The target is Immunity protein 51 from Actinomycetes, or possibly one domain of it.

Target sequence: MDGVEVAEIAPGEYSLSLAAGTTDVDDVISELGHEPNGYFWEGIVELLVRSEAPTLEGRFSSDPEAGAFYATSTDRNALDDLAVLLHAVAADGHRLRRLVKFAEANGFEFDD

Starting antibody Fv, numbered sequentially along each chain: VH: EVQLQQSGAELVKPGASVKLSCTASGFTSNNYDVHWVKQRPEKGLEWIGRIYPSNGKTKYDPKFQDKATITADTSSNTAYLQLSSLTSEDTAVYYCAGVSSKPLDYWGQGTTLTVSS VL: DIQMTQSPASLSASVGETVTITCRASGNFLNHLAWYQQKQGKSPQLLVYNAEILKDGVPSRFSGSGSGTQYSLKINSLQPEDFGSYYCQHDSFPYTTFGGGTKLEIK

Predicted complex (target, then binder):
């Protein structure tokens, strides 16, 4: 599985993408009652920044869609760091379940 | 089968506003974005913007940010495109298109807008 | 911002010929590129997505290729029903953009 990519989309501007339906955890997301779309993954990104990677706060912009999650930045390192986190979550259903339970415990609502 | 049914042709005067509609049916879930696309006579396709009806989030091409407003009513499965301060440059066919897993996979039939004095 | 340059703008070809339409982007779009066909008086229809994947029901004489900043749509053994306009579309960040279009006319 590899659904998370970072690329230079214009000089000095970078994009991270994660297409829906490309992760090992899609079935787990559905089992938890969520839609495995870009809006769900935006929520996961927000949770990761709050709980695991606060140094990423403010260093990228999100642009979710029904079919994919996108983030952009002029800071390639921020997107590379985010990509590592997203790849790890997208490959680990147990970690995903813990994040969703954390979200529930803290009143976080996904936009999926 | 997914269908997008658009409202009928409009003839309006410069300076007015108009609101076009696009009603979706046949989607198996609410997980779809609705896009709006403009096509002027003998011109290509121009992307205006999109909305995710389930949460109301929108995105616009900067060229249309002061011209277009996209909204949706989930109770009627209808998305809307409002165009303001109409000029002859707004005369075009406007398409809605639905996106779930493939880009612009489902298209409405188009609505012809004519702006004329 | 992101620019899509589609070429040629128009093309005349005979039935049975092979034609290629090119779409060039100002940045790398990670294969987030689609091709559409629009016959006169009709809505556009999706042919190819993710640069090279044919939508179900599209004849195999159509093929997409490319990566990075340059993409192509190839039509082998052109048929009379293939004339019309063709558009590429980049549906990734920052904004969705169509190419300028290619009008394909049968000689």
């Amino acid at each position: 599985m590899d659904g998370v990519e970072v690329a230079e989309i214009a000089p000095g501007e970078y994009s991270l993408s994660l297409a829906a339906g490309t992760t090992d955890v899609d079935d787990v997301i559905s089992e938890l009652g969520h839609e495995p779309n870009g809006y769900f993954w935006e929520g996961i990104v927000e949770l990761l920044v709050r709980s695991e990677a606060p140094t990423l706060e403010g260093r990228f912009s999100s642009d979710p869609e029904a079919g994919a999650f996108y983030a952009t930045s002029t800071d390639r390192n921020a997107l590379d760091d985010l990509a590592v986190l997203l790849h790890a979550v997208a490959a680990d259903g147990h970690r995903l379940r813990r994040l969703v339970k954390f979200a529930e415990a803290n009143g976080f609502e996904f936009d999926d | 089968e997914v269908q997008l049914q658009q409202s009928g042709a409009e003839l309006v005067k410069p300076g007015a506003s108009v609101k076009l509609s696009c009603t979706a049916s046949g989607f198996t879930s609410n997980n779809y974005d609705v896009h709006w696309v403009k096509q002027r006579p003998e011109k290509g396709l121009e992307w205006i913007g999109r909305i995710y009806p389930s949460n109301g989030k929108t995105k616009y091409d900067p060229k249309f940010q002061d011209k277009a407003t996209i909204t949706a009513d989930t109770s009627s499965n209808t998305a809307y495109l409002q165009l303001s301060s109409l000029t002859s440059e707004d005369t075009a066919v406007y398409y809605c298109a639905g996106v779930s897993s493939k880009p612009l996979d489902y298209w409405g039939q188009g609505t012809t807008l004519t702006v004329s004095s | 911002d992101i620019q899509m340059t589609q070429s040629p703008a128009s093309l005349s070809a005979s039935v049975g010929e092979t034609v290629t339409i090119t779409c060039r982007a100002s940045g790398n779009f990670l294969n987030h590129l689609a091709w559409y066909q629009q016959k006169q008086g009709k809505s556009p229809q999706l042919l190819v997505y993710n640069a090279e994947i044919l939508k179900d029901g599209v004849p195999s004489r159509f093929s997409g290729s490319g990566s990075g900043t340059q993409y192509s749509l190839k039509i082998n053994s052109l048929q009379p029903e293939d004339f019309g306009s063709y558009y590429c579309q980049h549906d990734s960040f920052p904004y969705t953009t169509f190419g300028g279009g290619t009008k394909l006319e049968i000689k």

Nothing here was measured: every structure and every effect on binding is a computed prediction.

## Round 1: Three small residues

The first mutations are heavy S100N, light G27T and light S92G. Heavy S100 grazes target A66 and G67, light G27 brushes target E8 and I9, and light S92 rests against target Y70.

The combined change is predicted to be neutral for binding. The new residues all make only glancing contact, and loosening the hold on target Y70 carries no evident cost in this combination. The starting design remains the running best.

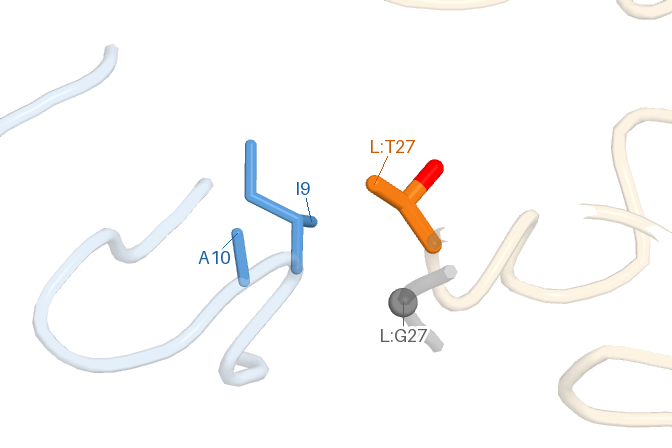
Light G27T near target I9 and A10, with the old side chain in gray, the new one in orange and target residues in blue. Here and below, any dashes link polar atoms that lie close in one sampled model; the text counts only contacts that most of the models share.

## Round 2: Moving an aspartate

Next come heavy D33I, heavy S100D and light N28T. Heavy D33, in CDR-H1, hydrogen-bonds to target Y39 and the backbone of A66. Heavy S100 sits at the fringe, and light N28 forms a backbone hydrogen bond with target E8.

Predicted affinity drops, and the antibody docks differently. Heavy I33 finds no lasting partner, while heavy D100 bonds to target S61 and light T28 to target N106. An isoleucine side chain cannot hydrogen-bond, which may help unseat the original pose.

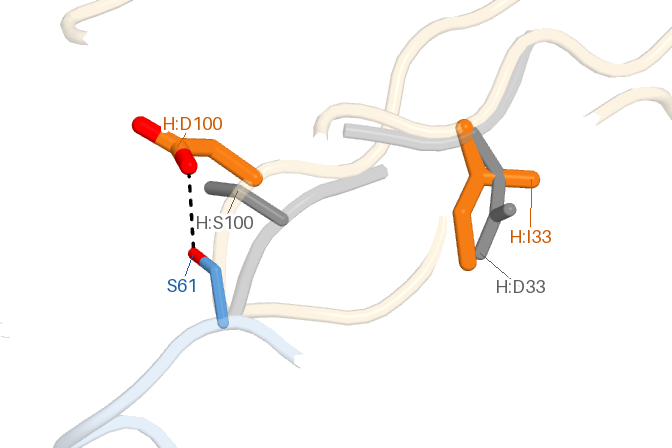
Heavy D33I and S100D with target S61, the old binder laid onto the new pose.

## Round 3: Heavy 33 and 52, light 29

This round combines heavy D33G, heavy Y52Q and light F29L. Heavy D33 and Y52 both touch target Y39 and A66, and Y52 also hydrogen-bonds to target N37 and the D112 backbone. Light F29 has no consistent contact.

In silico, affinity falls far below the running best, and no reliable pose emerges. Stripping two side chains from the same patch is a plausible cause, though the three mutations cannot be separated.

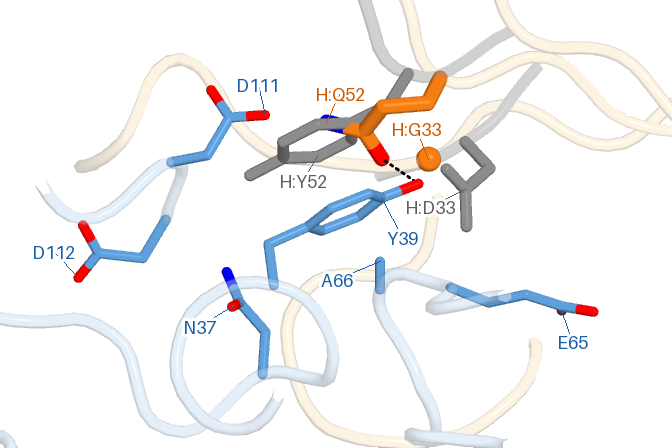
Heavy Y52Q and D33G with target N37, Y39, A66 and D112.

## Round 4: Two asparagines and a proline

The mutations are heavy D33N, heavy R50N and light L30P. Heavy D33 bonds to target Y39 and A66. Heavy R50, in CDR-H2, forms salt bridges with target D63 and E65, and light L30 lies against target E5 and A7.

The variant is predicted to lose much of its affinity, and the model cannot place it with confidence. Asparagine lacks arginine's charge and reach, and proline may distort CDR-L1. Either could contribute.

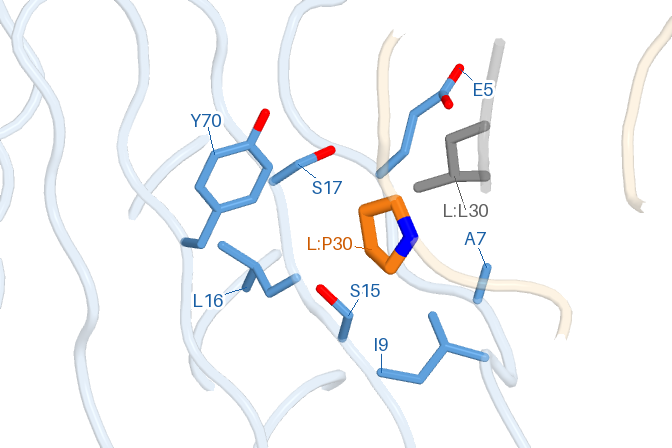
Light L30P near target E5 and A7, the variant laid onto the earlier design's pose.

## Round 5: An acid and two tyrosines

Here heavy N31D joins heavy K59Y and light F93Y. Heavy N31 hydrogen-bonds to target E35 and N37, heavy K59 pairs with target D63, and light F93 sits against target I9, D63 and T72.

The change is predicted to hurt binding badly, leaving no trustworthy pose. Adding a negative charge beside target E35 while removing a positive one beside D63 probably suits this acidic surface poorly.

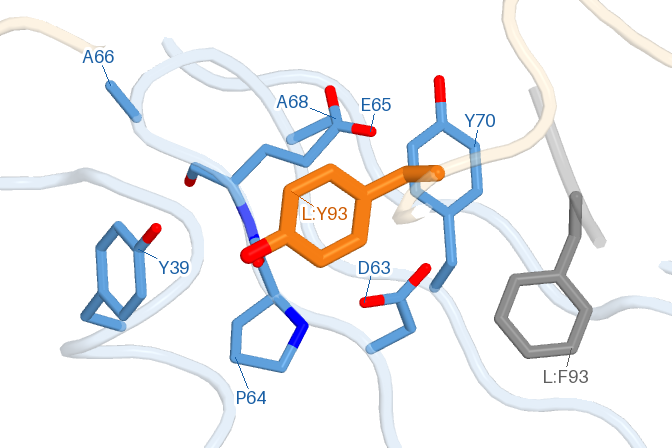
Light F93Y near target D63, E65 and Y70, the variant laid onto the earlier design's pose.

## Round 6: Heavy D33N

Heavy D33N now appears alone, replacing the acid that bonds to target Y39 and A66 with an amide.

Modelled affinity is essentially unchanged, and the running best stays. Heavy N33 makes the same hydrogen bonds, although light S92 slips off target Y70. The position seems to need hydrogen bonding more than charge, which points suspicion in round 4 toward the other two mutations.

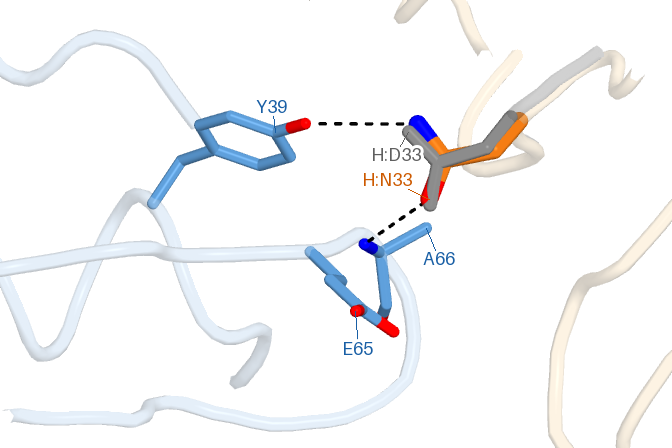
Heavy D33N with target Y39, E65 and A66.

## Round 7: Heavy K57R

Heavy K57, in CDR-H2, lies against target Y39 and forms salt bridges with target E42 and D111. The only mutation is heavy K57R.

In silico, affinity improves, and this becomes the running best. Arginine keeps the same partners, so the contacts alone do not explain the gain. Its broad, flat charged group may bridge the acids and cover the tyrosine more effectively.

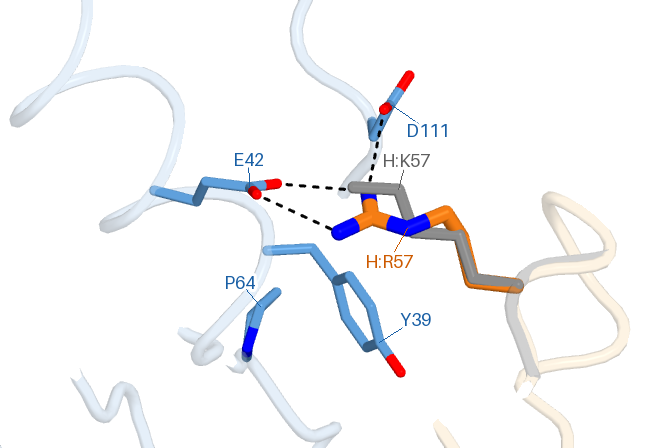
Heavy K57R with target Y39, E42 and D111.

## Round 8: CDR-H3 and CDR-L3

This round makes heavy S100T, heavy L104F and light F93G. Heavy S100 skims target A66 and G67, heavy L104 has no regular contact, and light F93 leans on target I9, D63 and T72.

The variant gains predicted affinity, and all three mutations carry forward. Heavy T100 and F104 engage the target no more than their predecessors, and light G93 only brushes target E65 and Y70. Light S92 gains a backbone hydrogen bond to target S15, while heavy R50 loses its salt bridge to target D63. Removing the ring may let CDR-L3 settle differently, but no mutation is isolated.

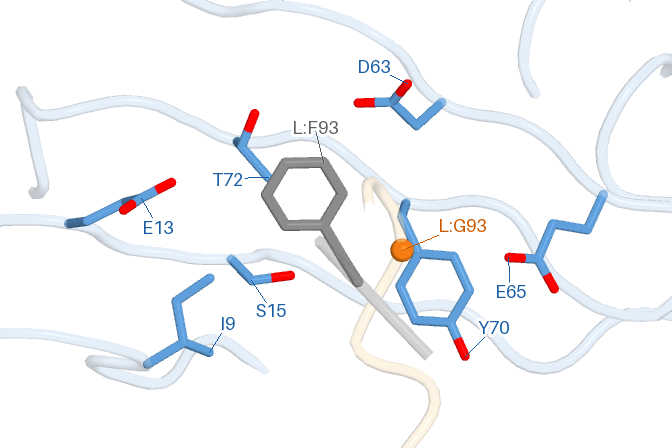
Light F93G with target I9, D63, E65, Y70 and T72.

## Round 9: Three reversions

Heavy R57K, heavy T100S and light G93F restore starting residues. Heavy R57 bridges target E42 and D111, while heavy T100 and light G93 make only faint contact.

The change is predicted to hurt binding. Heavy K57 keeps the salt bridges, and light F93 meets target D63, Y70 and T72. However, the backbone hydrogen bonds from light N28 to target E8 and light S92 to target S15 disappear. The loss fits round 7's preference for arginine and suggests that heavy F104 alone cannot sustain the gains.

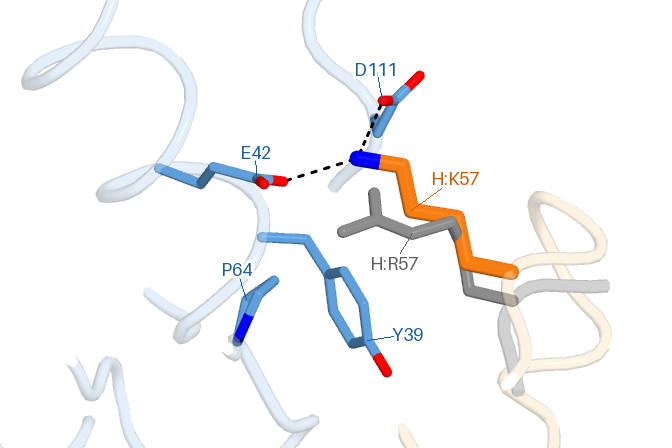
Heavy R57K with target Y39, E42 and D111.

## Round 10: Heavy 104, light 93 and 94

The mutations are heavy F104L, light G93F and light P94M. Heavy F104 makes no stable contact, light G93 grazes target E65 and Y70, and light P94 rests on target T72.

Computed affinity is reduced. Light F93 now touches target I9 and S15, light M94 only skims target D63 and T72, and the same backbone bonds vanish as in round 9. Both rounds restore the phenylalanine, hinting that bulk here interferes with the light chain's fit, though other mutations accompany it each time.

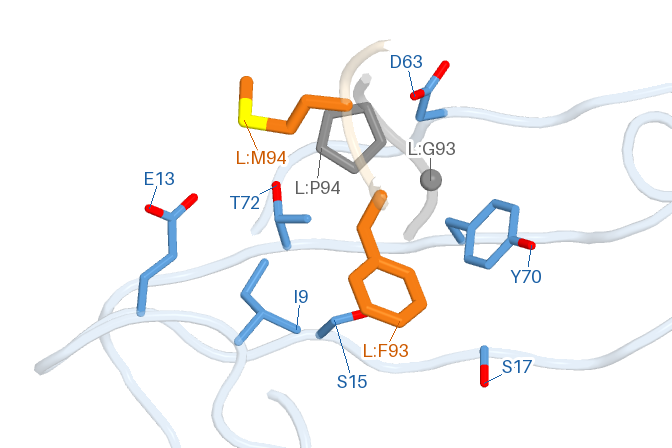
Light G93F and P94M with target I9, S15, D63 and T72.

## Round 11: CDR-H1 and CDR-H2

Next are heavy N31S, R50I and Y52L. Heavy N31 bonds to target E35 and N37, heavy R50 to target E65 and the P64 backbone, and heavy Y52 to target N37 while covering Y39 and A66.

In silico, affinity declines sharply relative to the running best. Heavy S31 bonds to the backbone of target D112 instead, while heavy I50 and L52 keep only packing contacts, with target E65 and Y39 respectively. New polar contacts from heavy N55 and K59 apparently cannot replace the lost network.

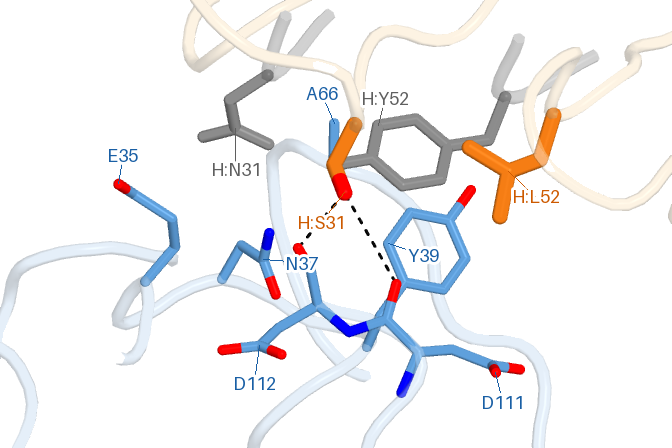
Heavy N31S and Y52L with target E35, N37, Y39 and D112.

## Round 12: Charges in CDR-L3

This round brings heavy S101G, light D91H and light T96K. Light D91 makes a backbone hydrogen bond to target Y70 but sits near the like charge of target E65. Heavy S101 and light T96 have no persistent contacts.

The variant is predicted to gain affinity and becomes the running best. Light K96 forms a salt bridge with target E65, light H91 only brushes target Y70, and heavy G101 stays out of contact. A better charge match around target E65 is the likely reason, outweighing the loss of light S92's bond to target S15.

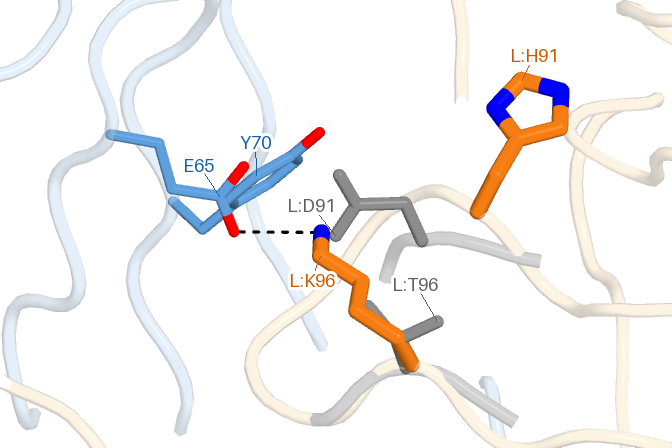
Light D91H and T96K with target E65 and Y70.

## Round 13: Heavy N31I

Heavy N31I, made alone, replaces the amide that hydrogen-bonds to target E35 and N37 with a hydrophobic side chain of similar size.

The change is predicted to hurt binding severely. Heavy I31 loses touch with the target, and new contacts from heavy Y32 to target A66 and heavy R50 to target Y39 do not compensate. The amide's hydrogen bonds appear to be an anchor, consistent with the losses in rounds 5 and 11, where aspartate and serine replace it.

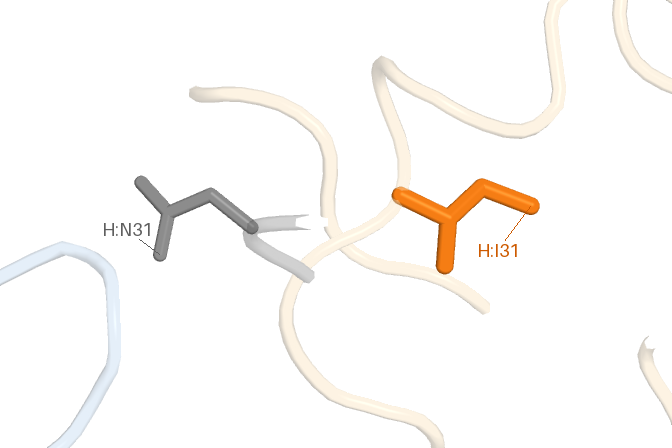
Heavy N31I, the old binder laid onto the new pose, with no target residue close enough to draw.

## Round 14: Three hydrophobic substitutions

Heavy N31I returns with heavy Y32F and Y52V. Heavy N31 and Y52 both bond to target N37, and heavy Y32 just reaches target A66.

Predicted affinity is greatly reduced, with no dependable pose. Heavy N31I is already damaging alone, so this says little about the other two mutations.

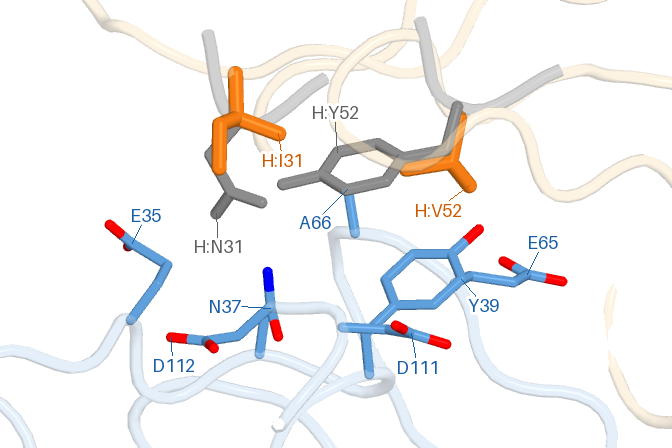
Heavy N31I and Y52V near target E35, N37 and Y39, the variant laid onto the earlier design's pose.

## Round 15: An arginine and two rings

The mutations are heavy K59R, light L30Y and light K96F. Heavy K59 pairs with target D63, light L30 lies on target E5 and A7, and light K96 pairs with target E65.

In silico, affinity lands far below the running best. Heavy R59 keeps its salt bridge, and light Y30 extends to target S15 and S17, adding hydrogen bonds to the target backbone. But light F96 can only lie against target E65, and light S26 loses target I9 and A10. The missing charge pair may be responsible, or the tyrosine may displace CDR-L1.

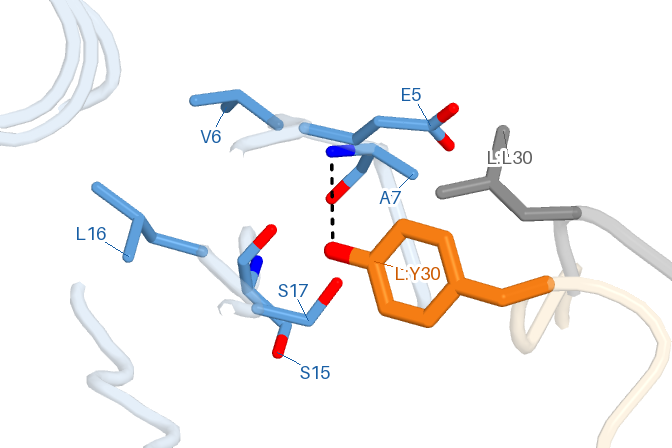
Light L30Y with target E5, A7, S15 and S17.

## Round 16: Light H91D

Light H91D restores the starting aspartate in place of a histidine that scarcely touches target Y70.

The variant is predicted to keep its affinity, and the running best stands. Light D91 regains its backbone bond to target Y70, while light S92 trades its contact with Y70 for a bond to target S15. Histidine therefore seems dispensable, leaving light T96K as the likeliest source of round 12's gain, though heavy S101G is never tested separately.

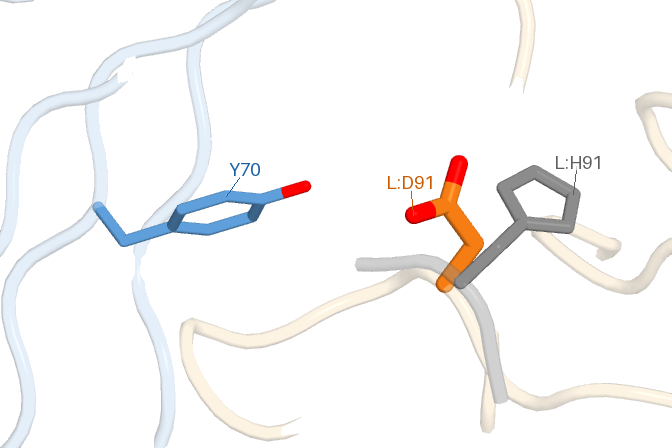
Light H91D with target Y70.

## What this target wants

The overall best is the round 12 design, with heavy K57R, S100T, S101G and L104F, and light D91H, F93G and T96K. It has a confidently modelled interface and far better predicted binding than the start.

Final sequence: VH: EVQLQQSGAELVKPGASVKLSCTASGFTSNNYDVHWVKQRPEKGLEWIGRIYPSNGRTKYDPKFQDKATITADTSSNTAYLQLSSLTSEDTAVYYCAGVTGKPFDYWGQGTTLTVSS VL: DIQMTQSPASLSASVGETVTITCRASGNFLNHLAWYQQKQGKSPQLLVYNAEILKDGVPSRFSGSGSGTQYSLKINSLQPEDFGSYYCQHHSGPYKTFGGGTKLEIK

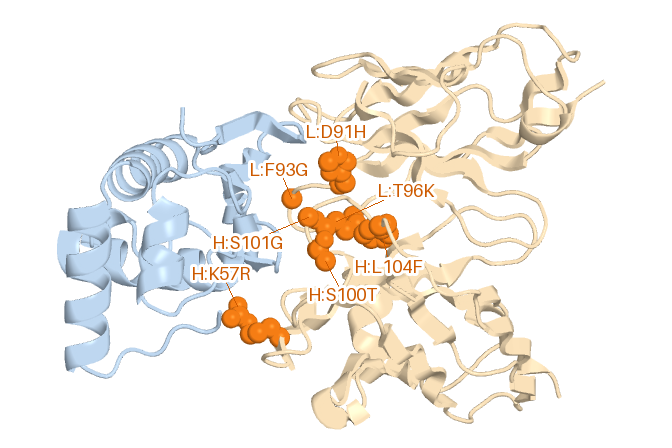
The final complex, with the target in pale blue, the binder in pale orange and side chains that differ from the start as orange spheres.

The predictions favor positive charges facing the target's acids: arginine at heavy 57 for target E42 and D111, lysine at heavy 59 for target D63, and heavy R50 with light K96 for target E65. Of these, only the preference at heavy 57 is tested alone.

They also favor a polar network around target E35, N37, Y39 and A66. That means asparagine at heavy 31, aspartate or asparagine at heavy 33 and, on less direct evidence, tyrosine at heavy 52.

On the light chain, the favored design keeps CDR-L1's backbone bonds to target E8 and I9, leucine at light 30, glycine at light 93 and proline at light 94. Light 91 accepts histidine or aspartate.

The changes to avoid are hydrophobic replacements in the heavy chain's polar network and the removal of positive charges facing acids. Larger rings at light 30 or 93 also deserve caution, since variants carrying them add contacts yet lose predicted affinity.